# Reading a Nanobody Interface with Acylphosphatase, Mutation by Mutation

An aspartate stands out on a helix of acylphosphatase, the target of this design series. In the starting model, the second binding loop (CDR2) of a nanobody gathers around it, touching it with both backbone and side chains. All structures and outcomes described here are computed predictions, and none has been checked by experiment.

Target sequence: MIRQRVIVHGRVQAVGFRFSARVEAQRLGVSGWIKNRSDGAVEAEIEGEAAAVDAMLSWLDEGPPGADVTSMSTADLAPTGERGFRVVS

Starting nanobody: EVQLVESGGGLVQPGGSLTLSCAASGFSVSSRPMAWYRQAPGKKRELVAGILPLGTTEYMDSVKGRFTISRDNAKNSVYLQMNSLRAEDTAVYYCATSNRFNFRGLGFDPDALWGQGTLVTVSS

Here is the predicted structure of the unmutated complex.
Amino acid sequence: MIRQRVIVHGRVQAVGFRFSARVEAQRLGVSGWIKNRSDGAVEAEIEGEAAAVDAMLSWLDEGPPGADVTSMSTADLAPTGERGFRVVS
Amino acid sequence: EVQLVESGGGLVQPGGSLTLSCAASGFSVSSRPMAWYRQAPGKKRELVAGILPLGTTEYMDSVKGRFTISRDNAKNSVYLQMNSLRAEDTAVYYCATSNRFNFRGLGFDPDALWGQGTLVTVSS
């Protein structure tokens, strides 16, 4: 199990990013959460098997249609055992 | 300064083996997708094999079971082990990376970093 904090920059709010991410996380078996930040970025924590987390990172870097991701950063976190994927505010 | 330096290309007989190496500097090979592309004369550059930051690998269908991509984080290097080589594997092989988190988008990324290429010739 791998857990990562992810910050996604660009035109990423108000384009259905967070809800599309939940659909993708459910498909991949990735747990965690996603939220909009006040600075315009999207922040997530994602947890799962290494292959699932790699696939989710690739998806987040592209985003849904209408999004324009300009950069993405990651940091390692300790896995928590969280189940499900939540949209937070 | 960010650099990729390929080595290991050469002339080899069909059925032979060759190991390509890609030494990276200025970034960690585990922090970005790393990929091998190849370009045969008159053809477009095509993805051969890739490895994602957490170790997920992908191969083009024609090389599956013959080629293996690997990564040595301590040496900050990526390798392509090529076995059972065929004439159609003849190409210039490139190591590539970018700031994106997928290797399929590397061909479209203007910030992608490419090595200078290493020639592999498979001929009897």

Numbering runs sequentially along each chain and follows no antibody scheme. Target residues are always labelled as such, and all others belong to the binder.

The aspartate is target D54, met by binder residues L52, L54, G55 and T56. Farther along the helix, target D61 meets R100, F101 and N102 of the third loop, CDR3. Each candidate is made from the best design so far, called the working design, and compared with it.

## 1. F101R

Under F101R, predicted affinity for the target goes down. In the working design, this CDR3 phenylalanine rests against target L57, D61, M72 and T74, while its backbone hydrogen-bonds to target S58 and D61. With arginine, the binder cannot be placed reliably. A flexible, charged side chain is probably a poor match for the greasy leucine and methionine surface, even with an aspartate nearby. F101 stays.

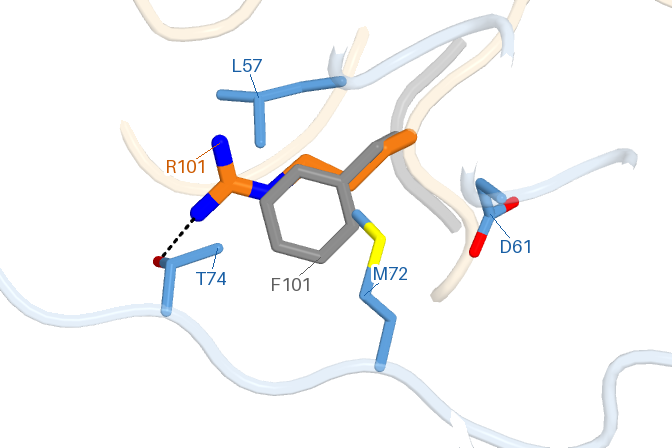
F101R beside target L57, D61, M72 and T74, with the old side chain in gray, the new one in orange and target residues in blue. Here and below, any dashes link polar atoms that lie close in one sampled model; the description keeps to bonds found in a majority of the models.

## 2. L54I+N102Q

Together, L54I+N102Q make the nanobody bind far worse in the model. L54 in CDR2 lies against target I2, V53 and D54, and N102 in CDR3 hydrogen-bonds to target D61. Both mutations look conservative, but isoleucine branches closer to the backbone and glutamine carries its amide one carbon farther out. Either could disturb the fit. No dependable bound structure emerges, and the two effects cannot be separated. Neither mutation is kept.

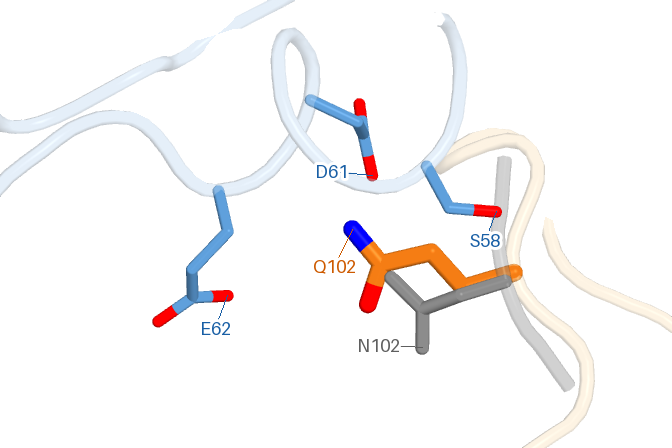
N102Q laid onto the earlier design's pose, with target S58, D61 and E62.

## 3. F101N

The F101N variant is predicted to be a much weaker binder than the working design. Asparagine is small and polar, so it probably cannot cover the patch around target L57 and M72 as the ring does, although its own contacts remain uncertain. A long charged residue and a short neutral one have now both lost here, which suggests that the position needs hydrophobic bulk.

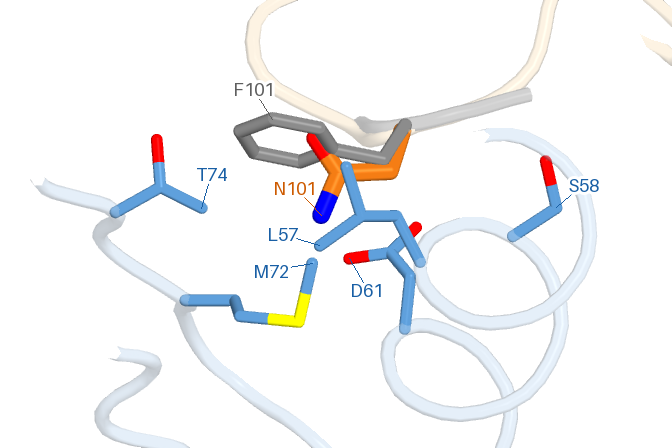
F101N superimposed on the earlier design's pose, among target L57, S58, D61, M72 and T74.

## 4. R100F

For the R100F variant, we'd expect binding to be far weaker than the working design's. R100 lies along target D61, forms a salt bridge with its carboxylate and hydrogen-bonds to its backbone. A phenylalanine side chain offers neither a charge nor a hydrogen-bond donor, and the candidate has no trustworthy placement. Adjacent positions can evidently need quite different chemistry, and R100 remains.

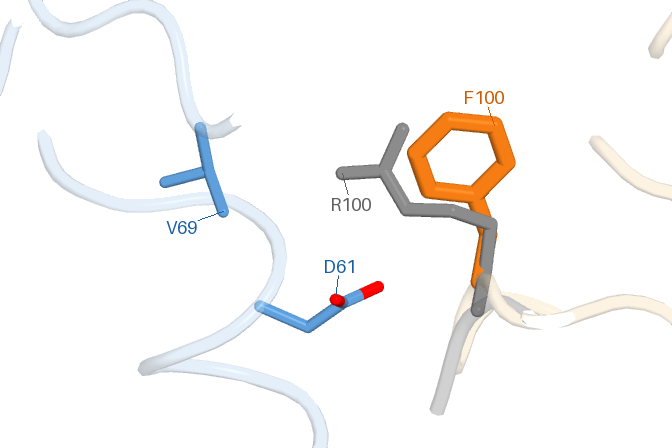
R100F laid onto the earlier design's pose, near target D61 and V69.

## 5. L54Y+R100I

The computed outcome of L54Y+R100I is a large loss of binding. Tyrosine puts a polar-tipped ring where leucine touches target I2, V53 and D54, while isoleucine removes the charge that pairs with target D61. The resulting complex is too uncertain to read. Losing the arginine is a plausible cause, given R100F, but this pair cannot tell us what the tyrosine does alone. The starting sequence remains the working design.

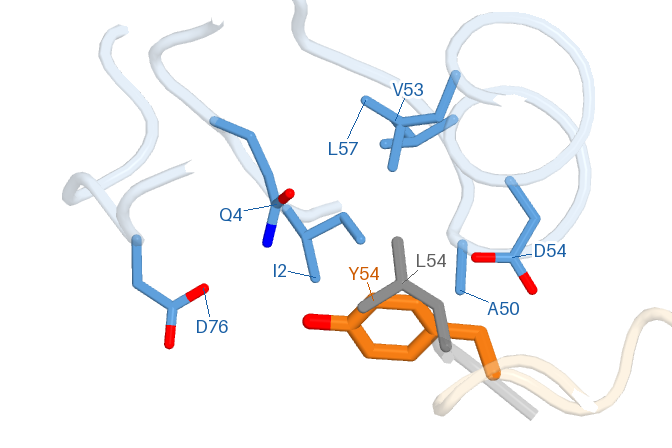
L54Y with target I2, Q4, A50, V53, D54, L57 and D76.

## 6. L54F

Under L54F, predicted affinity rises sharply. Phenylalanine keeps the leucine's contacts with target I2, V53 and D54, including the backbone hydrogen bond to the aspartate, and also reaches target Q4, A50 and L57. The larger ring seems to fill the mostly nonpolar space between helix and strand more completely. N102 loses its hydrogen bond to target D61, apparently an affordable cost. L54F enters the working design.

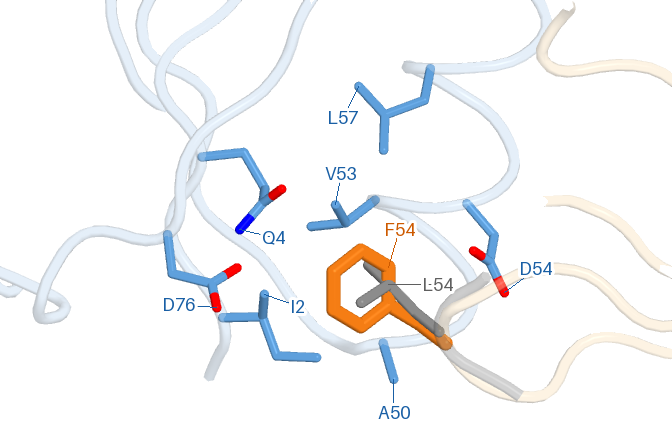
L54F among target I2, Q4, A50, V53, D54 and L57.

## 7. P53L+T56S+N102S

In the model, P53L+T56S+N102S makes the nanobody bind better. P53 only grazes target D54, whereas L53 forms a backbone hydrogen bond to it, plausibly through the amide hydrogen that proline lacks. S56 preserves the threonine's contacts with that aspartate.

In CDR3, N102 has no stable contact in the working design. S102 nestles against target S58, D61 and E62 and hydrogen-bonds to both acids, and R104 now touches target E62. No single mutation can take the credit, and all three are carried forward.

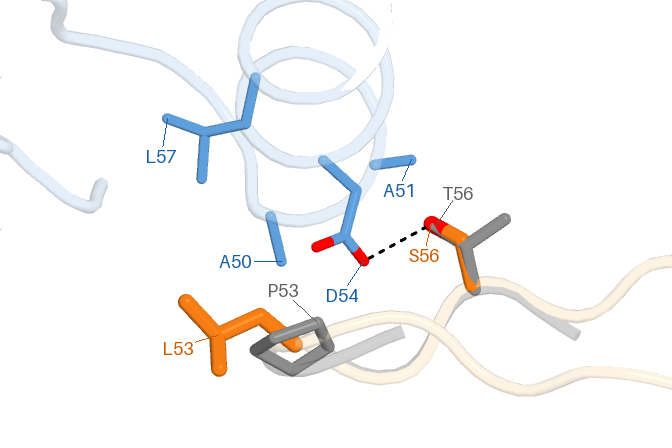
T56S and P53L beside target A50, A51, D54 and L57.

## 8. R100K

The R100K variant is a weaker predicted binder than the working design. Lysine retains the positive charge but only brushes target D61 and V69, without the arginine's salt bridge or its hydrogen bond to the target backbone. S102 and R104 also lose hold of target E62. Charge alone appears insufficient: arginine's broad, flat guanidinium group may both grip the target and position the rest of the loop. R100 is retained.

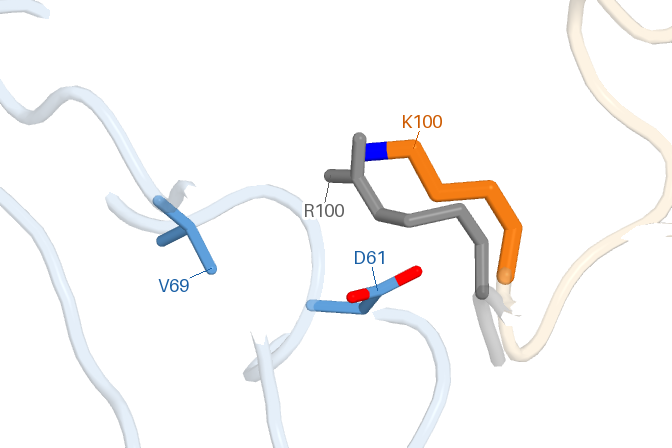
R100K next to target D61 and V69.

## 9. S56T+N99D+G107V

For S56T+N99D+G107V, we'd expect much weaker binding than the working design's. T56 makes the same contacts with target D54 as serine, and CDR3 positions 99 and 107 have no lasting contact with the target before or after. Only the packing of S102 against target E62 disappears, so the contacts do little to explain so large a drop. Added negative charge near an acidic surface, or reduced loop flexibility, might contribute. All three mutations are set aside.

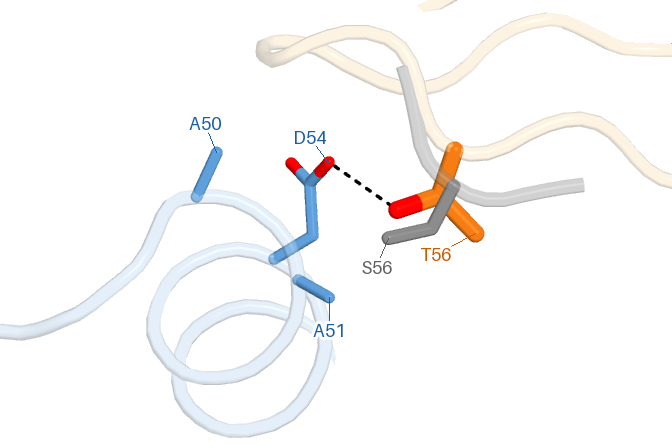
S56T with target A50, A51 and D54.

## 10. L53K+F108R

The predicted outcome of L53K+F108R is an improvement in binding. K53 keeps the backbone hydrogen bond to target D54, and its long side chain adds hydrogen bonds to target Q4 and T74 on the strands. In CDR3, G105 gains a backbone hydrogen bond to target E62.

Position 108 makes no persistent target contact as either residue. The lysine is thus the more visible explanation, but R108 could help through loop shape or attraction to the acidic site. Both join the working design.

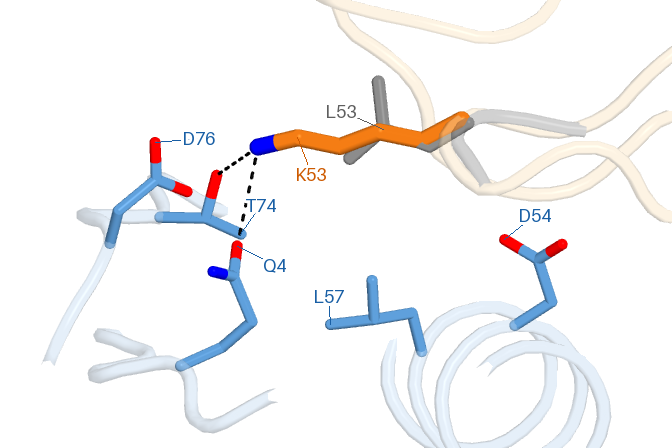
L53K with target Q4, D54, L57, T74 and D76.

## 11. L52D

Under L52D, modelled affinity falls steeply. L52 in CDR2 leans on target D54, so the mutation replaces a nonpolar neighbor of that carboxylate with another negative charge. No reliable bound arrangement is found. Repulsion and lost packing are reasonable explanations, and the leucine stays.

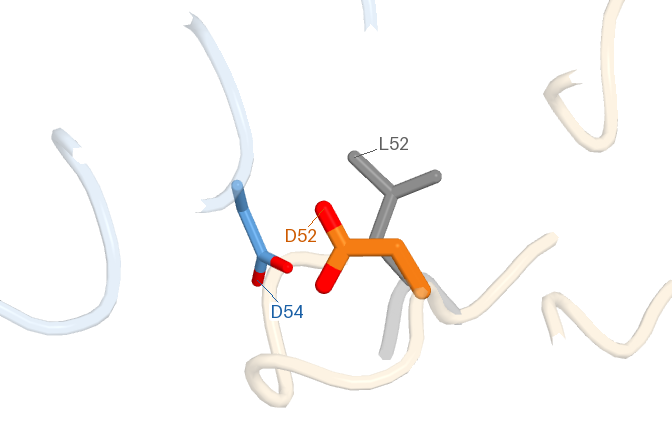
L52D superimposed on the earlier design's pose, beside target D54.

## 12. G105Y

G105Y is predicted to make the nanobody bind worse. Tyrosine rests against target E62, but the glycine's backbone hydrogen bond to that residue is gone. S102 also loses a hydrogen bond to target D61, and R104 no longer touches target E62. Glycine may permit a CDR3 shape that a bulky residue disrupts, in which case the new contact costs more than it returns. G105 is kept.

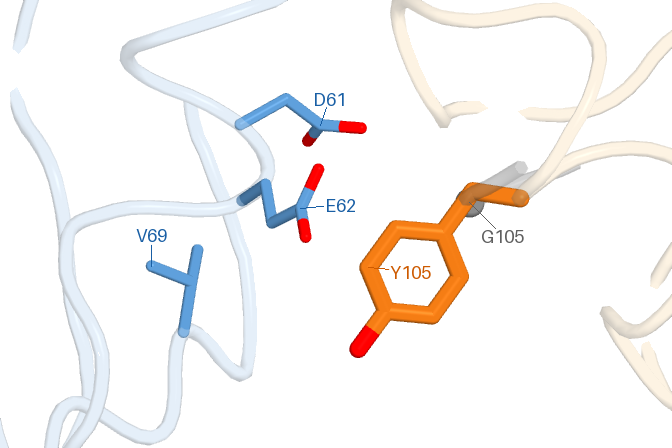
G105Y near target D61, E62 and V69.

## 13. F54K+R100H+F101N

The F54K+R100H+F101N variant is computed to be a far weaker binder than the working design. It removes both rings that flank target L57. It also removes the arginine, which in the working design pairs with target D61 and hydrogen-bonds to the backbones of target D61 and V69. Lysine brings charge to a mostly nonpolar patch, and histidine is short and usually neutral. The new contacts cannot be assigned with confidence, nor the loss divided, although F101N has already fared badly alone. None is adopted.

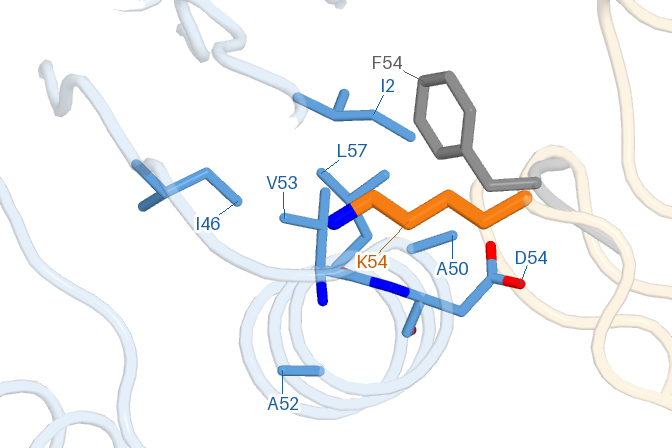
F54K laid onto the earlier design's pose, with target residues including I2, A50, V53, D54 and L57.

## 14. K53P

For the K53P variant, we'd expect binding to be weaker than the working design's. Restoring the starting proline removes the hydrogen bonds to target Q4 and T74 and the backbone bond to target D54, leaving only a glancing touch on the aspartate. Over in CDR3, S102 loses its packing against target S58 and its hydrogen bonds to target D61. This single mutation shows that the model prefers lysine to proline here, perhaps for both its side chain and its backbone. K53 stays.

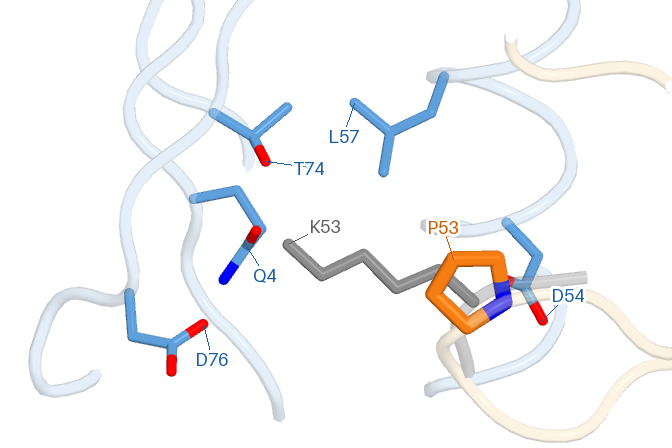
K53P with target Q4, D54, L57, T74 and D76.

## 15. R100P

The modelled outcome of R100P is a severe loss of binding. Proline cannot reproduce the arginine's salt bridge to target D61 or its hydrogen bonds to the target backbone, and its ring may also distort CDR3. The candidate yields no convincing complex, so both explanations are inferences. The working design keeps its arginine.

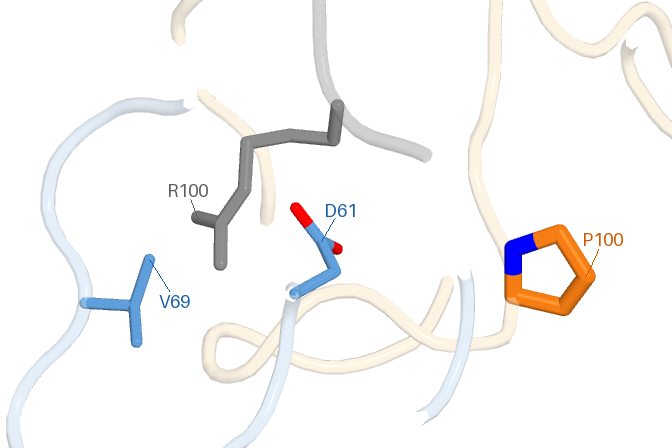
R100P superimposed on the earlier design's pose, near target D61 and V69.

## 16. S56N

Under S56N, predicted affinity drops a long way. Asparagine still touches target D54 and keeps the backbone hydrogen bond, but the bond made by the serine hydroxyl is lost. S102 also gives up its side-chain hydrogen bonds to target D61 and E62, along with its packing against target D61. Since serine and threonine both make the side-chain bond at position 56, a hydroxyl close to the backbone seems to have the geometry this spot needs. S56 remains.

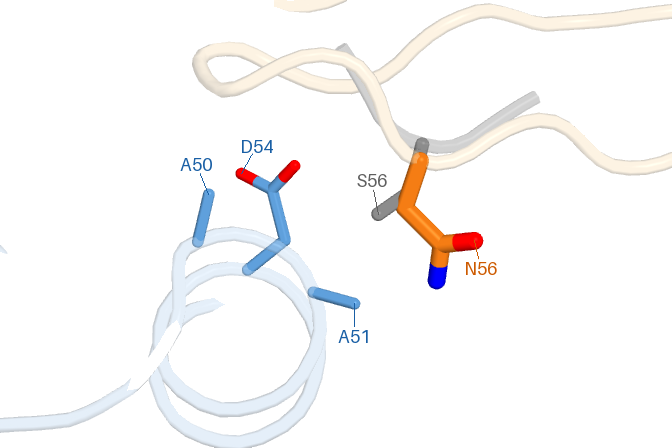
S56N beside target A50, A51 and D54.

## 17. F54Y

According to the prediction, F54Y makes the nanobody bind far worse. Tyrosine retains most of the ring's packing and adds hydrogen bonds to target Q4 and D76. However, it loses contact with target L57, and K53 loses its bond to target Q4. The hydroxyl may pull the ring out of its best nonpolar fit while competing with the lysine. A polar group must also shed water to enter an interface, so new hydrogen bonds need not bring a net gain. F54 is kept.

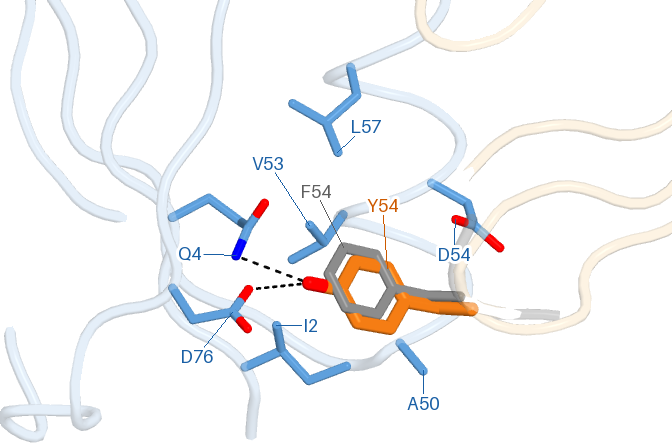
F54Y among target I2, Q4, A50, V53, D54, L57 and D76.

## The resulting design

The best design overall is candidate 10, which differs from the start by P53K+L54F+T56S+N102S+F108R. It is predicted to bind far better than the starting nanobody, and its interface is modelled with confidence.

Final sequence: EVQLVESGGGLVQPGGSLTLSCAASGFSVSSRPMAWYRQAPGKKRELVAGILKFGSTEYMDSVKGRFTISRDNAKNSVYLQMNSLRAEDTAVYYCATSNRFSFRGLGRDPDALWGQGTLVTVSS

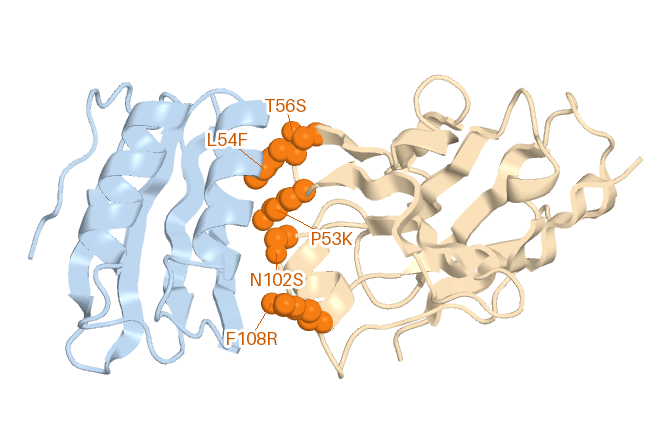
The whole final complex, with the target in pale blue, the binder in pale orange and the side chains that differ from the start as orange spheres.

## What this target wants from a binder

The predictions favor a binder that offers hydrogen bonds to the acidic helix residues, target D54, D61 and E62, while covering the neighboring nonpolar surface with aromatic rings.

In CDR2, that means leucine at 52, backbone hydrogen bonds to target D54 from positions 53 through 56, and a small hydroxyl side chain at 56. Lysine at 53 extends the interface to target Q4 and T74. Phenylalanine at 54 gives the clearest gain, outperforming both leucine and tyrosine.

In CDR3, the predictions favor arginine at 100 against target D61 and phenylalanine at 101 over target L57 and M72. Serine at 102, arginine at 104 and glycine at 105 engage target E62. The individual benefits of S102 and R108, and of serine over threonine at 56, remain unresolved.

The changes to avoid are a negative charge at 52, proline at 53, a polar tip on the ring at 54, asparagine at 56, polar or charged residues at 101 and a bulky ring at 105. At 100, every replacement tried is disfavored, even lysine with its matching charge.